User: What surface does the binder cover on this target, a MerR family transcriptional regulator from Solirubrobacterales?

Target: MEEHITVAEVARRTEFAVSHIRYYERAGLLPHPLRIGRQLRYPISVLDRIRGIAEAREAGLSLAEIRELSELRERLAARRPMAVAHRPAR

Starting minibinder: DSRRYIRLIREIAREFAARVMRRLRRRAARGGPGEEEEEEEELEPPPEEQARAAAAASRPPTPETARSAFRKSFRFLAPDFMNSQ

Folding the sequences together gives this model.
């Protein structure tokens, strides 16, 4: 199971305000956090995702375009040829 | 096969980047956001996001902007697909 860190830690490591991280989440670019006690926690992979979103925004992509790109990535990964991932026994 | 898969990814990325460049050129010619960008504003963006969007809108499209959009698109789509073989 992937490590989860608090939204405060995400903010500190990425130098984004908590409200900005929540904005990306509400826009569908980040996973919904888990609530553990009184804290919101995100999977640690969100750090690289936030940095990638910010870079794409500076290149001029809209949030809708970034979200579409993420969906395309997931769909293409699911269609990866089996010879690349592993060979089927047939 | 792997060649078809990689070619598909490249075609999708090229079409995506071309659409992004057309939107950016229309935005620059219009001097402001279009329908897609107005929908983003309905999410009540934080001040830093508003400033970032305004700064991007004030720059005319250039070959460097097009290359940057391509690079960002490819990074999301998969360095693994380009380098793993």
């Amino acid at each position: 199971m992937e490590e989860h860190i608090t939204v405060a830690e995400v903010a500190r490591r990425t130098e984004f305000a908590v409200s900005h991280i929540r904005y990306y989440e509400r826009a569908g670019l980040l996973p919904h956090p888990l609530r553990i006690g009184r804290q919101l926690r995100y999977p640690i992979s969100v750090l690289d995702r936030i940095r990638g979103i910010a870079e794409a925004r500076e290149a001029g992509l809209s949030l809708a375009e970034i979200r579409e790109l993420s969906e395309l990535r997931e769909r293409l990964a699911a269609r990866r040829p089996m010879a690349v991932a592993h060979r089927p026994a047939r | 096969d792997s060649r078809r898969y990689i070619r598909l990814i490249r075609e999708i990325a090229r079409e995506f980047a071309a659409r992004v460049m057309r939107r950016l050129r229309r935005r620059a010619a219009r001097g402001g956001p279009g329908e897609e960008e107005e929908e983003e504003e309905e999410l009540e963006p934080p001040p830093e996001e508003q400033a970032r969007a305004a700064a991007a809108a004030s720059r005319p499209p250039t070959p460097e902007t097009a290359r940057s959009a391509f690079r960002k698109s490819f990074r999301f789509l998969a360095p693994d697909f380009m380098n793993s073989q």

Reply: It covers a mostly helical surface: a patch around target H20 and Y23, and a stretch from E55 to P81 that mixes leucines with charged residues. All structures and binding effects here are predictions from modelled interfaces, not measurements.

User: How does E15Q+Q50R+R52A in the binder fare?

Reply: Of these, only R52 has a steady contact, against target R57. The mutant is predicted to be harmless, ranking about level with the start, which remains the current lead. None of the new residues holds a contact, so R52's seems dispensable.

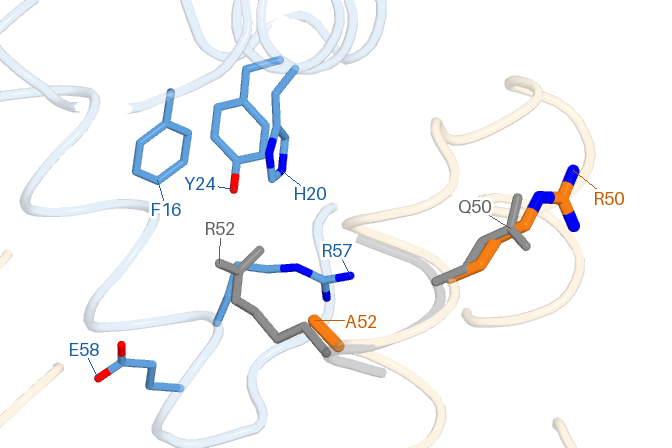
R52A and Q50R near target H20, Y24 and R57, with old side chains gray, new ones orange and target residues blue. In every panel, a dashed line is a polar contact in that particular model; a bond that most other predictions lack is treated as absent in the text.

User: What about V20Y?

Reply: Binder V20, in helix 1, rests against target L61 and E65. Tyrosine is predicted to destabilize the complex greatly and leaves no reliable pose. The ring is probably too large for this space.

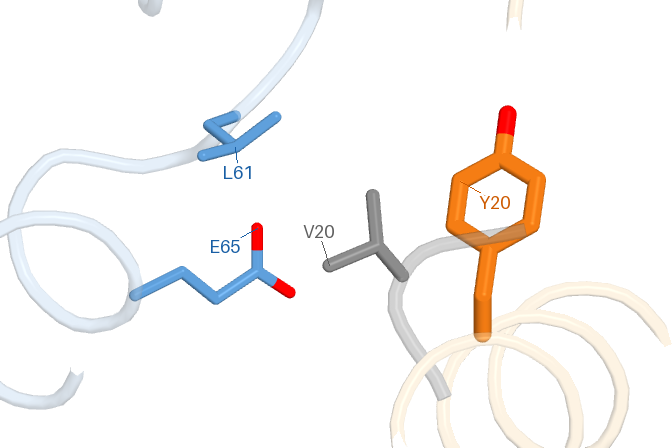
V20Y overlaid on the earlier pose, beside target L61 and E65.

User: And E36R+F76V+F81N?

Reply: Binder E36 sits near the like-charged target E65, F76 grazes target R73, and F81 has no steady partner. The mutant ranks lower, with an uncertain pose. Any relief of charge repulsion seems insufficient, and no single substitution can be blamed.

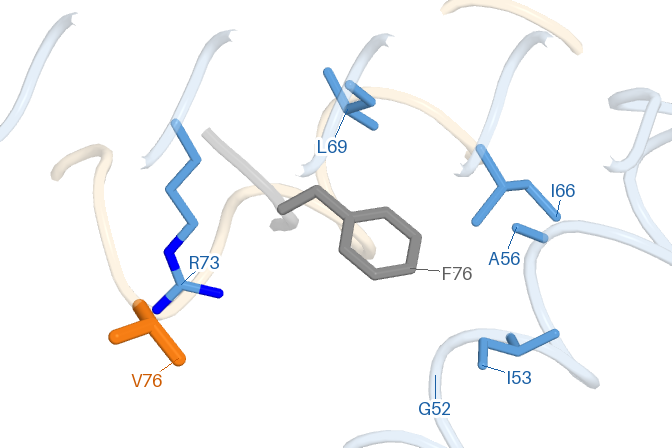
F76V overlaid on the earlier pose, near target I66, L69 and R73.

User: What does F16V+R19Y+E48G do?

Reply: Binder F16 lies across target L61, E65, E68 and L69, R19 forms a salt bridge with target E68, and E48 brushes target H20. The combination is predicted to be very harmful, and its placement is unresolved. Losing both the ring and the charge pair plausibly loosens helix 1.

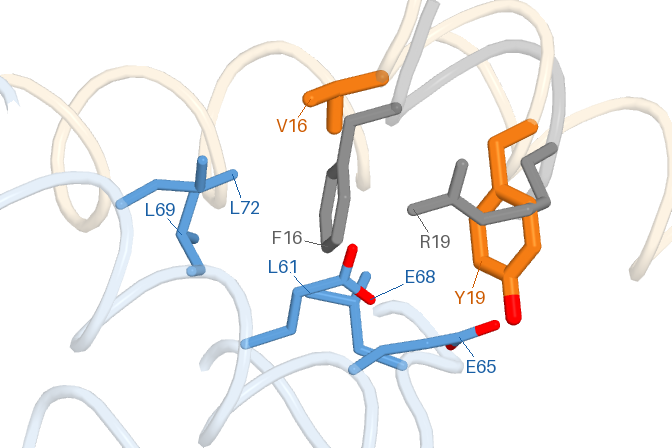
F16V and R19Y overlaid on the earlier pose, facing target L61, E65, E68 and L69.

User: How about R19T+E49P+R75Q?

Reply: Besides R19's bridge, this involves binder E49, which hydrogen-bonds to target H20 and Y24, touches Y23 and pairs with R57. Binder R75 has no steady contact. The mutant ranks far lower, without a dependable pose. The missing arginine bridge or a proline distorting helix 3 could be responsible.

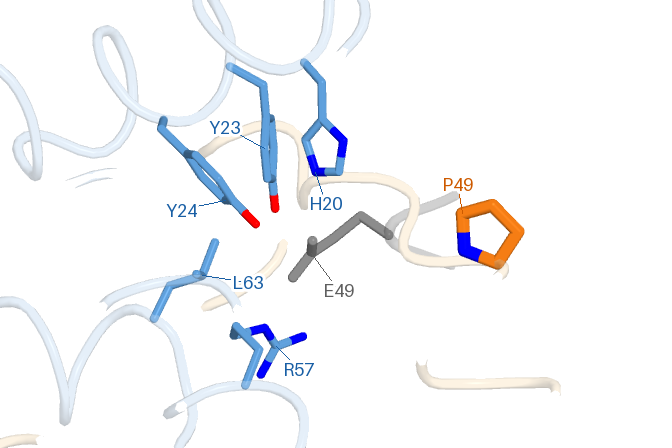
E49P overlaid on the earlier pose, near target H20, Y23, Y24 and R57.

User: And L43Y+A69G?

Reply: Binder L43 nestles against target Y23 and A27, while A69 skims target L61. This pair is predicted to destabilize the complex, and the pose is uncertain. Tyrosine may crowd its site, or glycine may weaken helix 4.

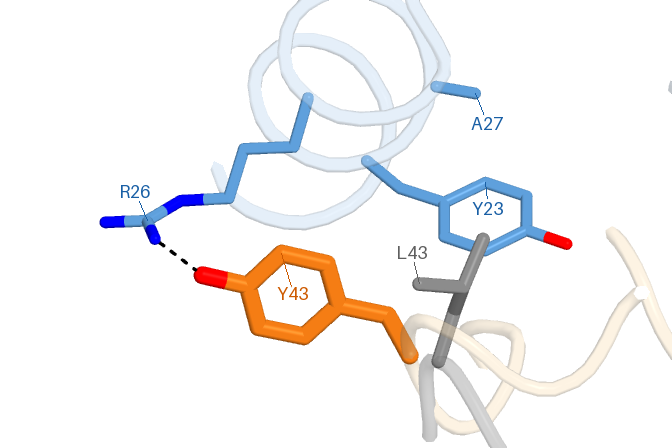
L43Y beside target Y23, R26 and A27.

User: What happens with K72F+S73Q?

Reply: Binder K72 leans on target E55 and forms a salt bridge with it, while S73 just reaches target L69. The pair is predicted to stabilize the complex and becomes the current lead. F72 contacts target E55, A56, A59, L61 and L69, and Q73 meets L69. Binder F76 also settles against target S70 and R73. Covering this largely nonpolar patch likely outweighs the lost bridge, though neither substitution is tested alone.

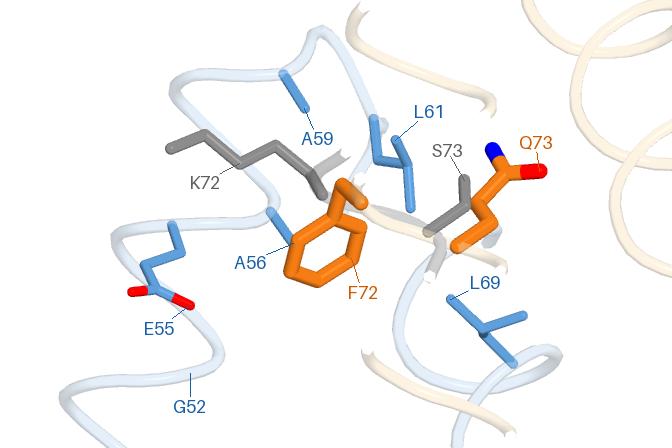
K72F and S73Q against target E55, A56, A59, L61 and L69.

User: What does L24F do to that design?

Reply: Binder L24 makes only glancing contact with target G60. Phenylalanine ranks far lower and gives no trustworthy pose. There may be no room for a rigid ring against this target loop.

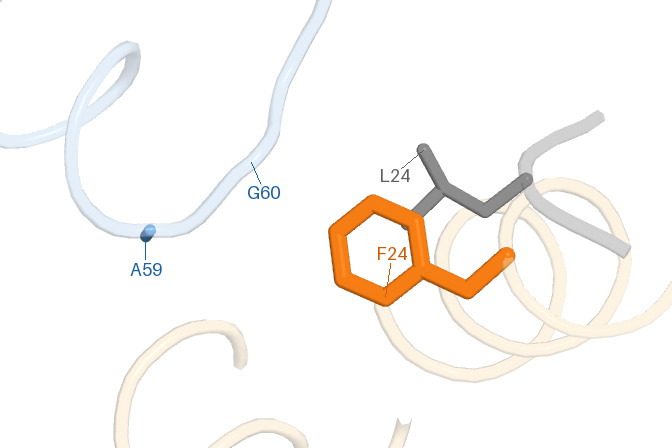
L24F near target A59 and G60.

User: And S2I?

Reply: Binder S2 touches target V84. The substitution is predicted to be harmful. I2 meets target P81 instead, and binder F81 loses target V84, so the added bulk may merely rearrange contacts at the edge.

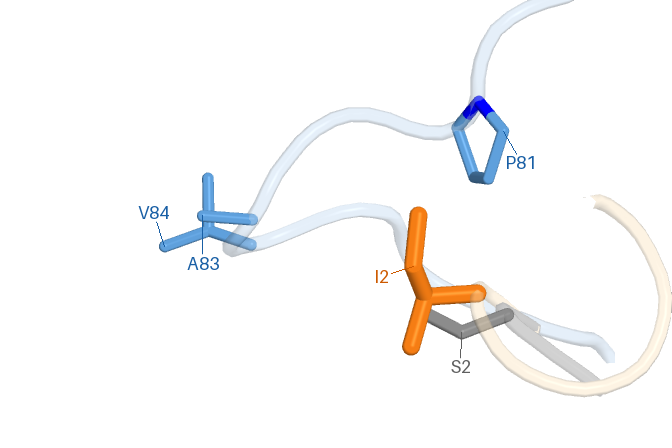
S2I near target P81, A83 and V84.

User: How does E36D+P46Y compare?

Reply: Binder E36 now hydrogen-bonds to target S62, and P46 sits against target H20 and Y23. The mutant ranks lower. Y46 keeps those neighbors and adds a hydrogen bond to target S19, but D36 loses its contact. Binder E40 also loses its bridge to target R57, and L43 parts from target Y23 and R26. The cost along helix 2 probably exceeds the gain.

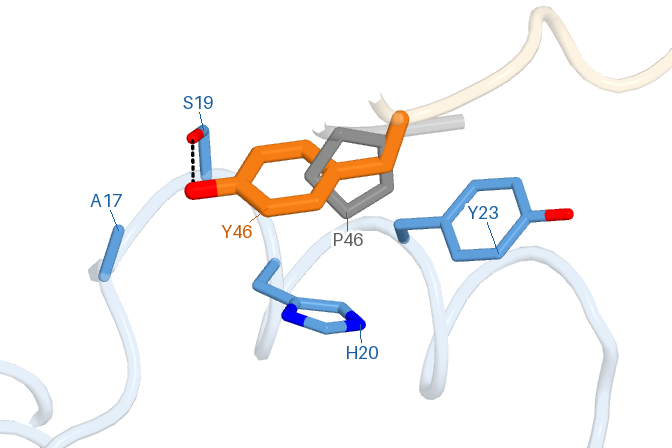
P46Y beside target S19, H20 and Y23.

User: What about L77E+N83S?

Reply: Binder L77 lies among target L69, L72, R73 and L76, whereas N83 has no steady partner. Together the changes are predicted to destabilize the complex. E77 bridges to target R80 but abandons the leucines, and binder F72 loses target A56 and L61. A charge likely suits this nonpolar site poorly.

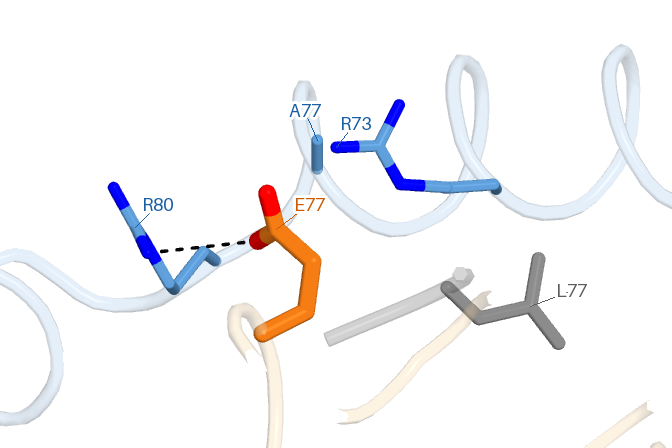
L77E near target R73, A77 and R80, with the old binder overlaid on the new pose.

User: And T65V?

Reply: Binder T65, in helix 4, has no steady target contact. Valine is predicted to be very harmful. It makes no contact either, while binder R23 loses its packing against target E65 and E40 its bridge to target R57. The contacts do not explain why so small a change costs so much.

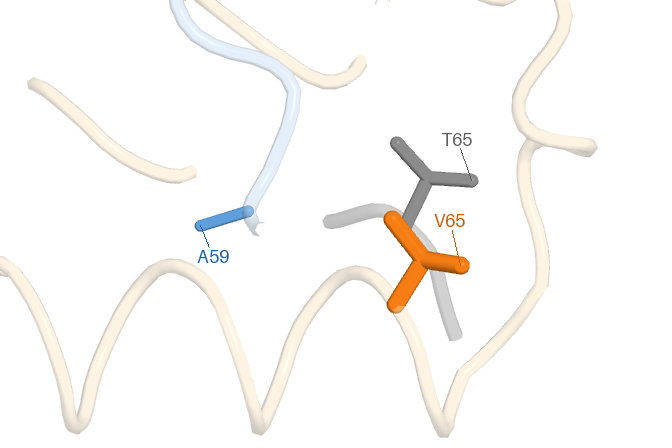
T65V near target A59.

User: What does E49V do?

Reply: Binder E49 still has its hydrogen bonds to target H20 and Y24 and its bridge to R57. The substitution is predicted to be harmless, ranking about level, and the current lead stays. V49 keeps only the packing against target H20 and Y23, suggesting that the polar links add little net benefit.

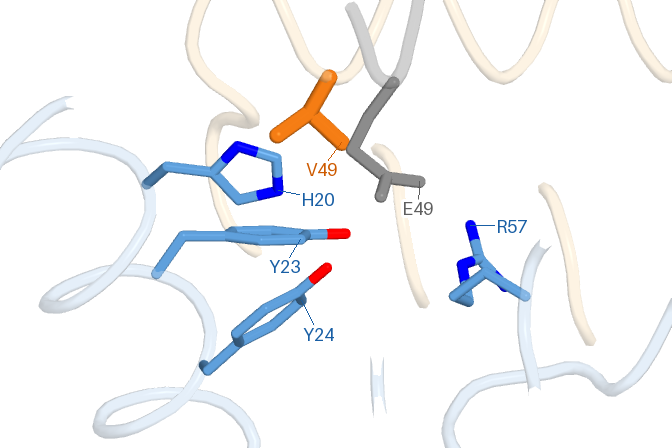
E49V beside target H20, Y23, Y24 and R57.

User: How about P79R?

Reply: Binder P79, in helix 4, has no steady partner on the target. Arginine ranks higher, making this mutant the current lead. R79 sits near the like-charged target R73, which cannot explain the gain, while binder E49 gains contact with target Y24 and F81 shifts to target R80. Removing proline may let the helix form more regularly.

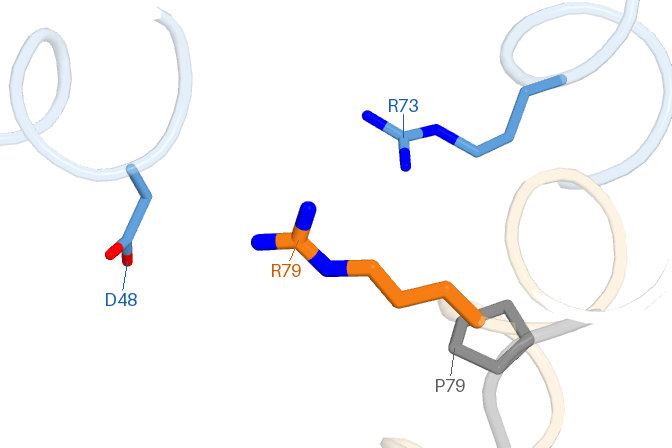
P79R near target D48 and R73.

User: And R19K?

Reply: Binder R19 still pairs with target E68. Lysine is predicted to destabilize the complex severely, leaving the pose unresolved. Since the charge is retained, arginine's reach and forked hydrogen-bonding tip probably matter, which also fits the tyrosine and threonine mutants.

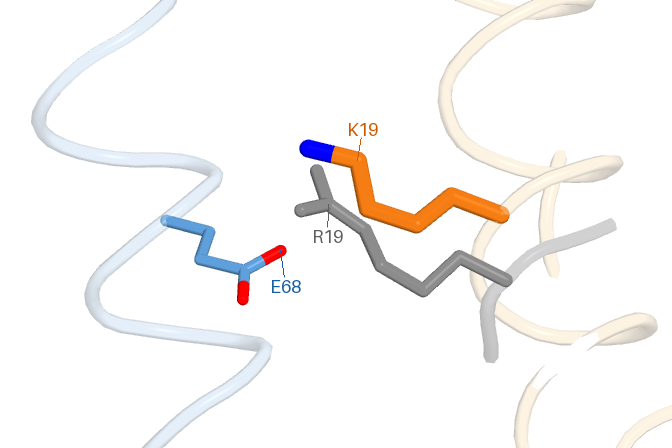
R19K facing target E68.

User: What comes of Y5M+E39D+R59K?

Reply: Binder Y5 hydrogen-bonds to the backbone of target L76 and rests on L76, R80 and P81. Binder E39 pairs with target R67, and R59 has no steady contact. The mutant ranks far lower and has no reliable placement. Losing tyrosine's ring and hydroxyl is a plausible cause, but the other substitutions may contribute.

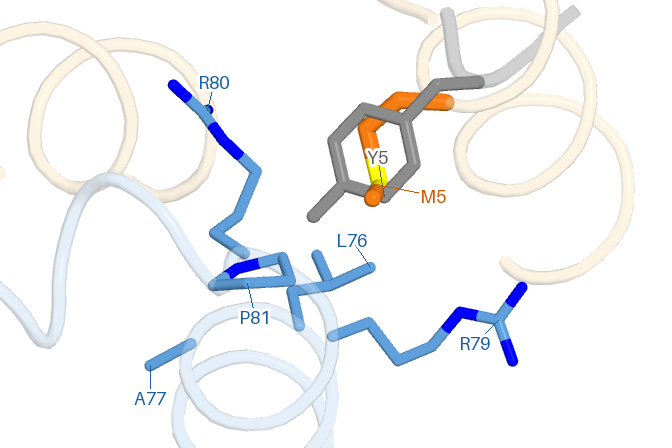
Y5M near target L76, R79, R80 and P81.

User: And A56I+A69V+Q73T?

Reply: Neither binder alanine holds a steady contact here, and Q73 rests against target L69. The set is predicted to be helpful and becomes the current lead. I56 grazes target G60, V69 brushes A59 and L61, and T73 only skims L69. The backbone of binder F76 gains a hydrogen bond to target R73. The fit may be snugger, but such light contacts leave the credit unclear.

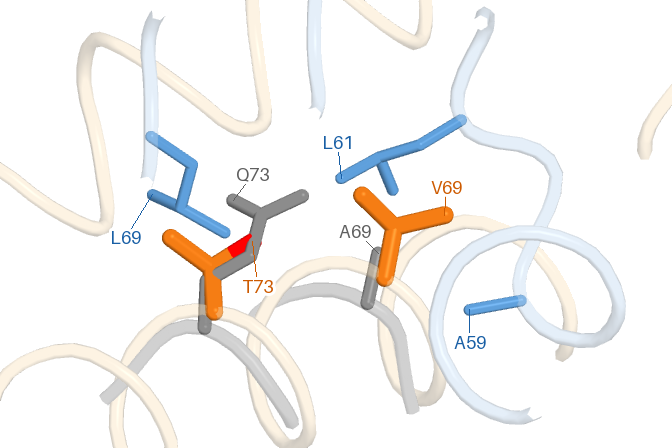
Q73T and A69V near target A59, L61 and L69.

User: What about E39R+F76Y+L77Y?

Reply: Binder E39 now has no steady partner, F76 lies on target L69, S70 and R73, and L77 meets target L69, L72, R73 and L76. This mutant ranks lower. Y76 hydrogen-bonds to target S70 and R73, Y77 bonds to the backbone of target L69, and R39 holds no contact. However, binder I9 loses target L76 and F16 loses target E68. The new bonds may not repay the cost of burying hydroxyls and disturbing helix 1.

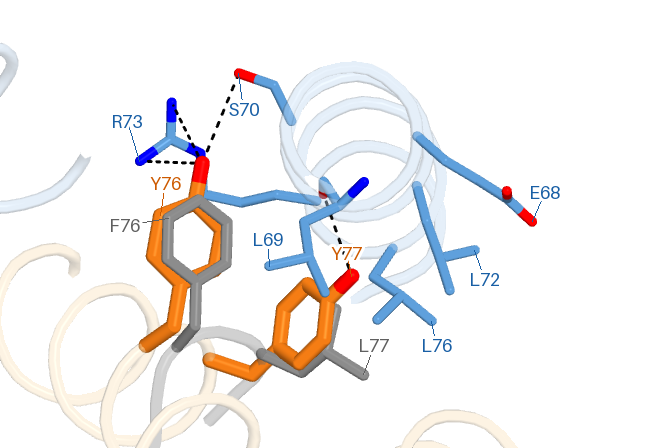
L77Y and F76Y against target L69, S70, L72, R73 and L76.

User: Which design is best overall?

Reply: The one carrying A56I+A69V+K72F+S73T+P79R ranks far higher than the start, and its predicted interface is confident.

Final design: DSRRYIRLIREIAREFAARVMRRLRRRAARGGPGEEEEEEEELEPPPEEQARAAAIASRPPTPETARSVFRFTFRFLARDFMNSQ

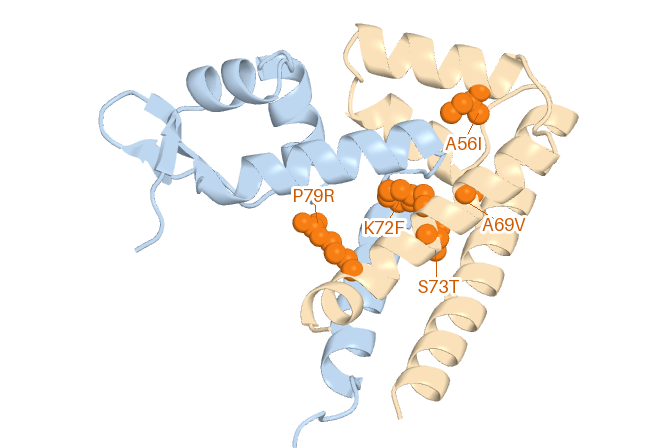
The final complex, with the target pale blue, the binder pale orange and side chains that differ from the start as orange spheres.

User: So what does this target want from a binder?

Reply: The predictions favor nonpolar cover for target A56, L61, L69, L72 and L76. Binder helix 1 supplies Y5, L8, I9, I12, F16 and a compact V20, while helix 4 supplies F72, F76 and L77. They favor arginine specifically at binder position 19, opposite target E68, and the best design also keeps R23 paired with target E65 and E40 with target R57. Binder L43, P45 and P46 cover target Y23, while position 49 accepts glutamate or valine.

The predictions argue against rings at binder positions 20 and 24, isoleucine at 2, valine at 65 and proline at 79. Less certainly, since the evidence comes from combined substitutions, they disfavor shrinking Y5 or F16, charging position 77, and placing tyrosine at 43, 46, 76 or 77. Extra hydrogen bonds do not ensure a higher rank when existing contacts are lost.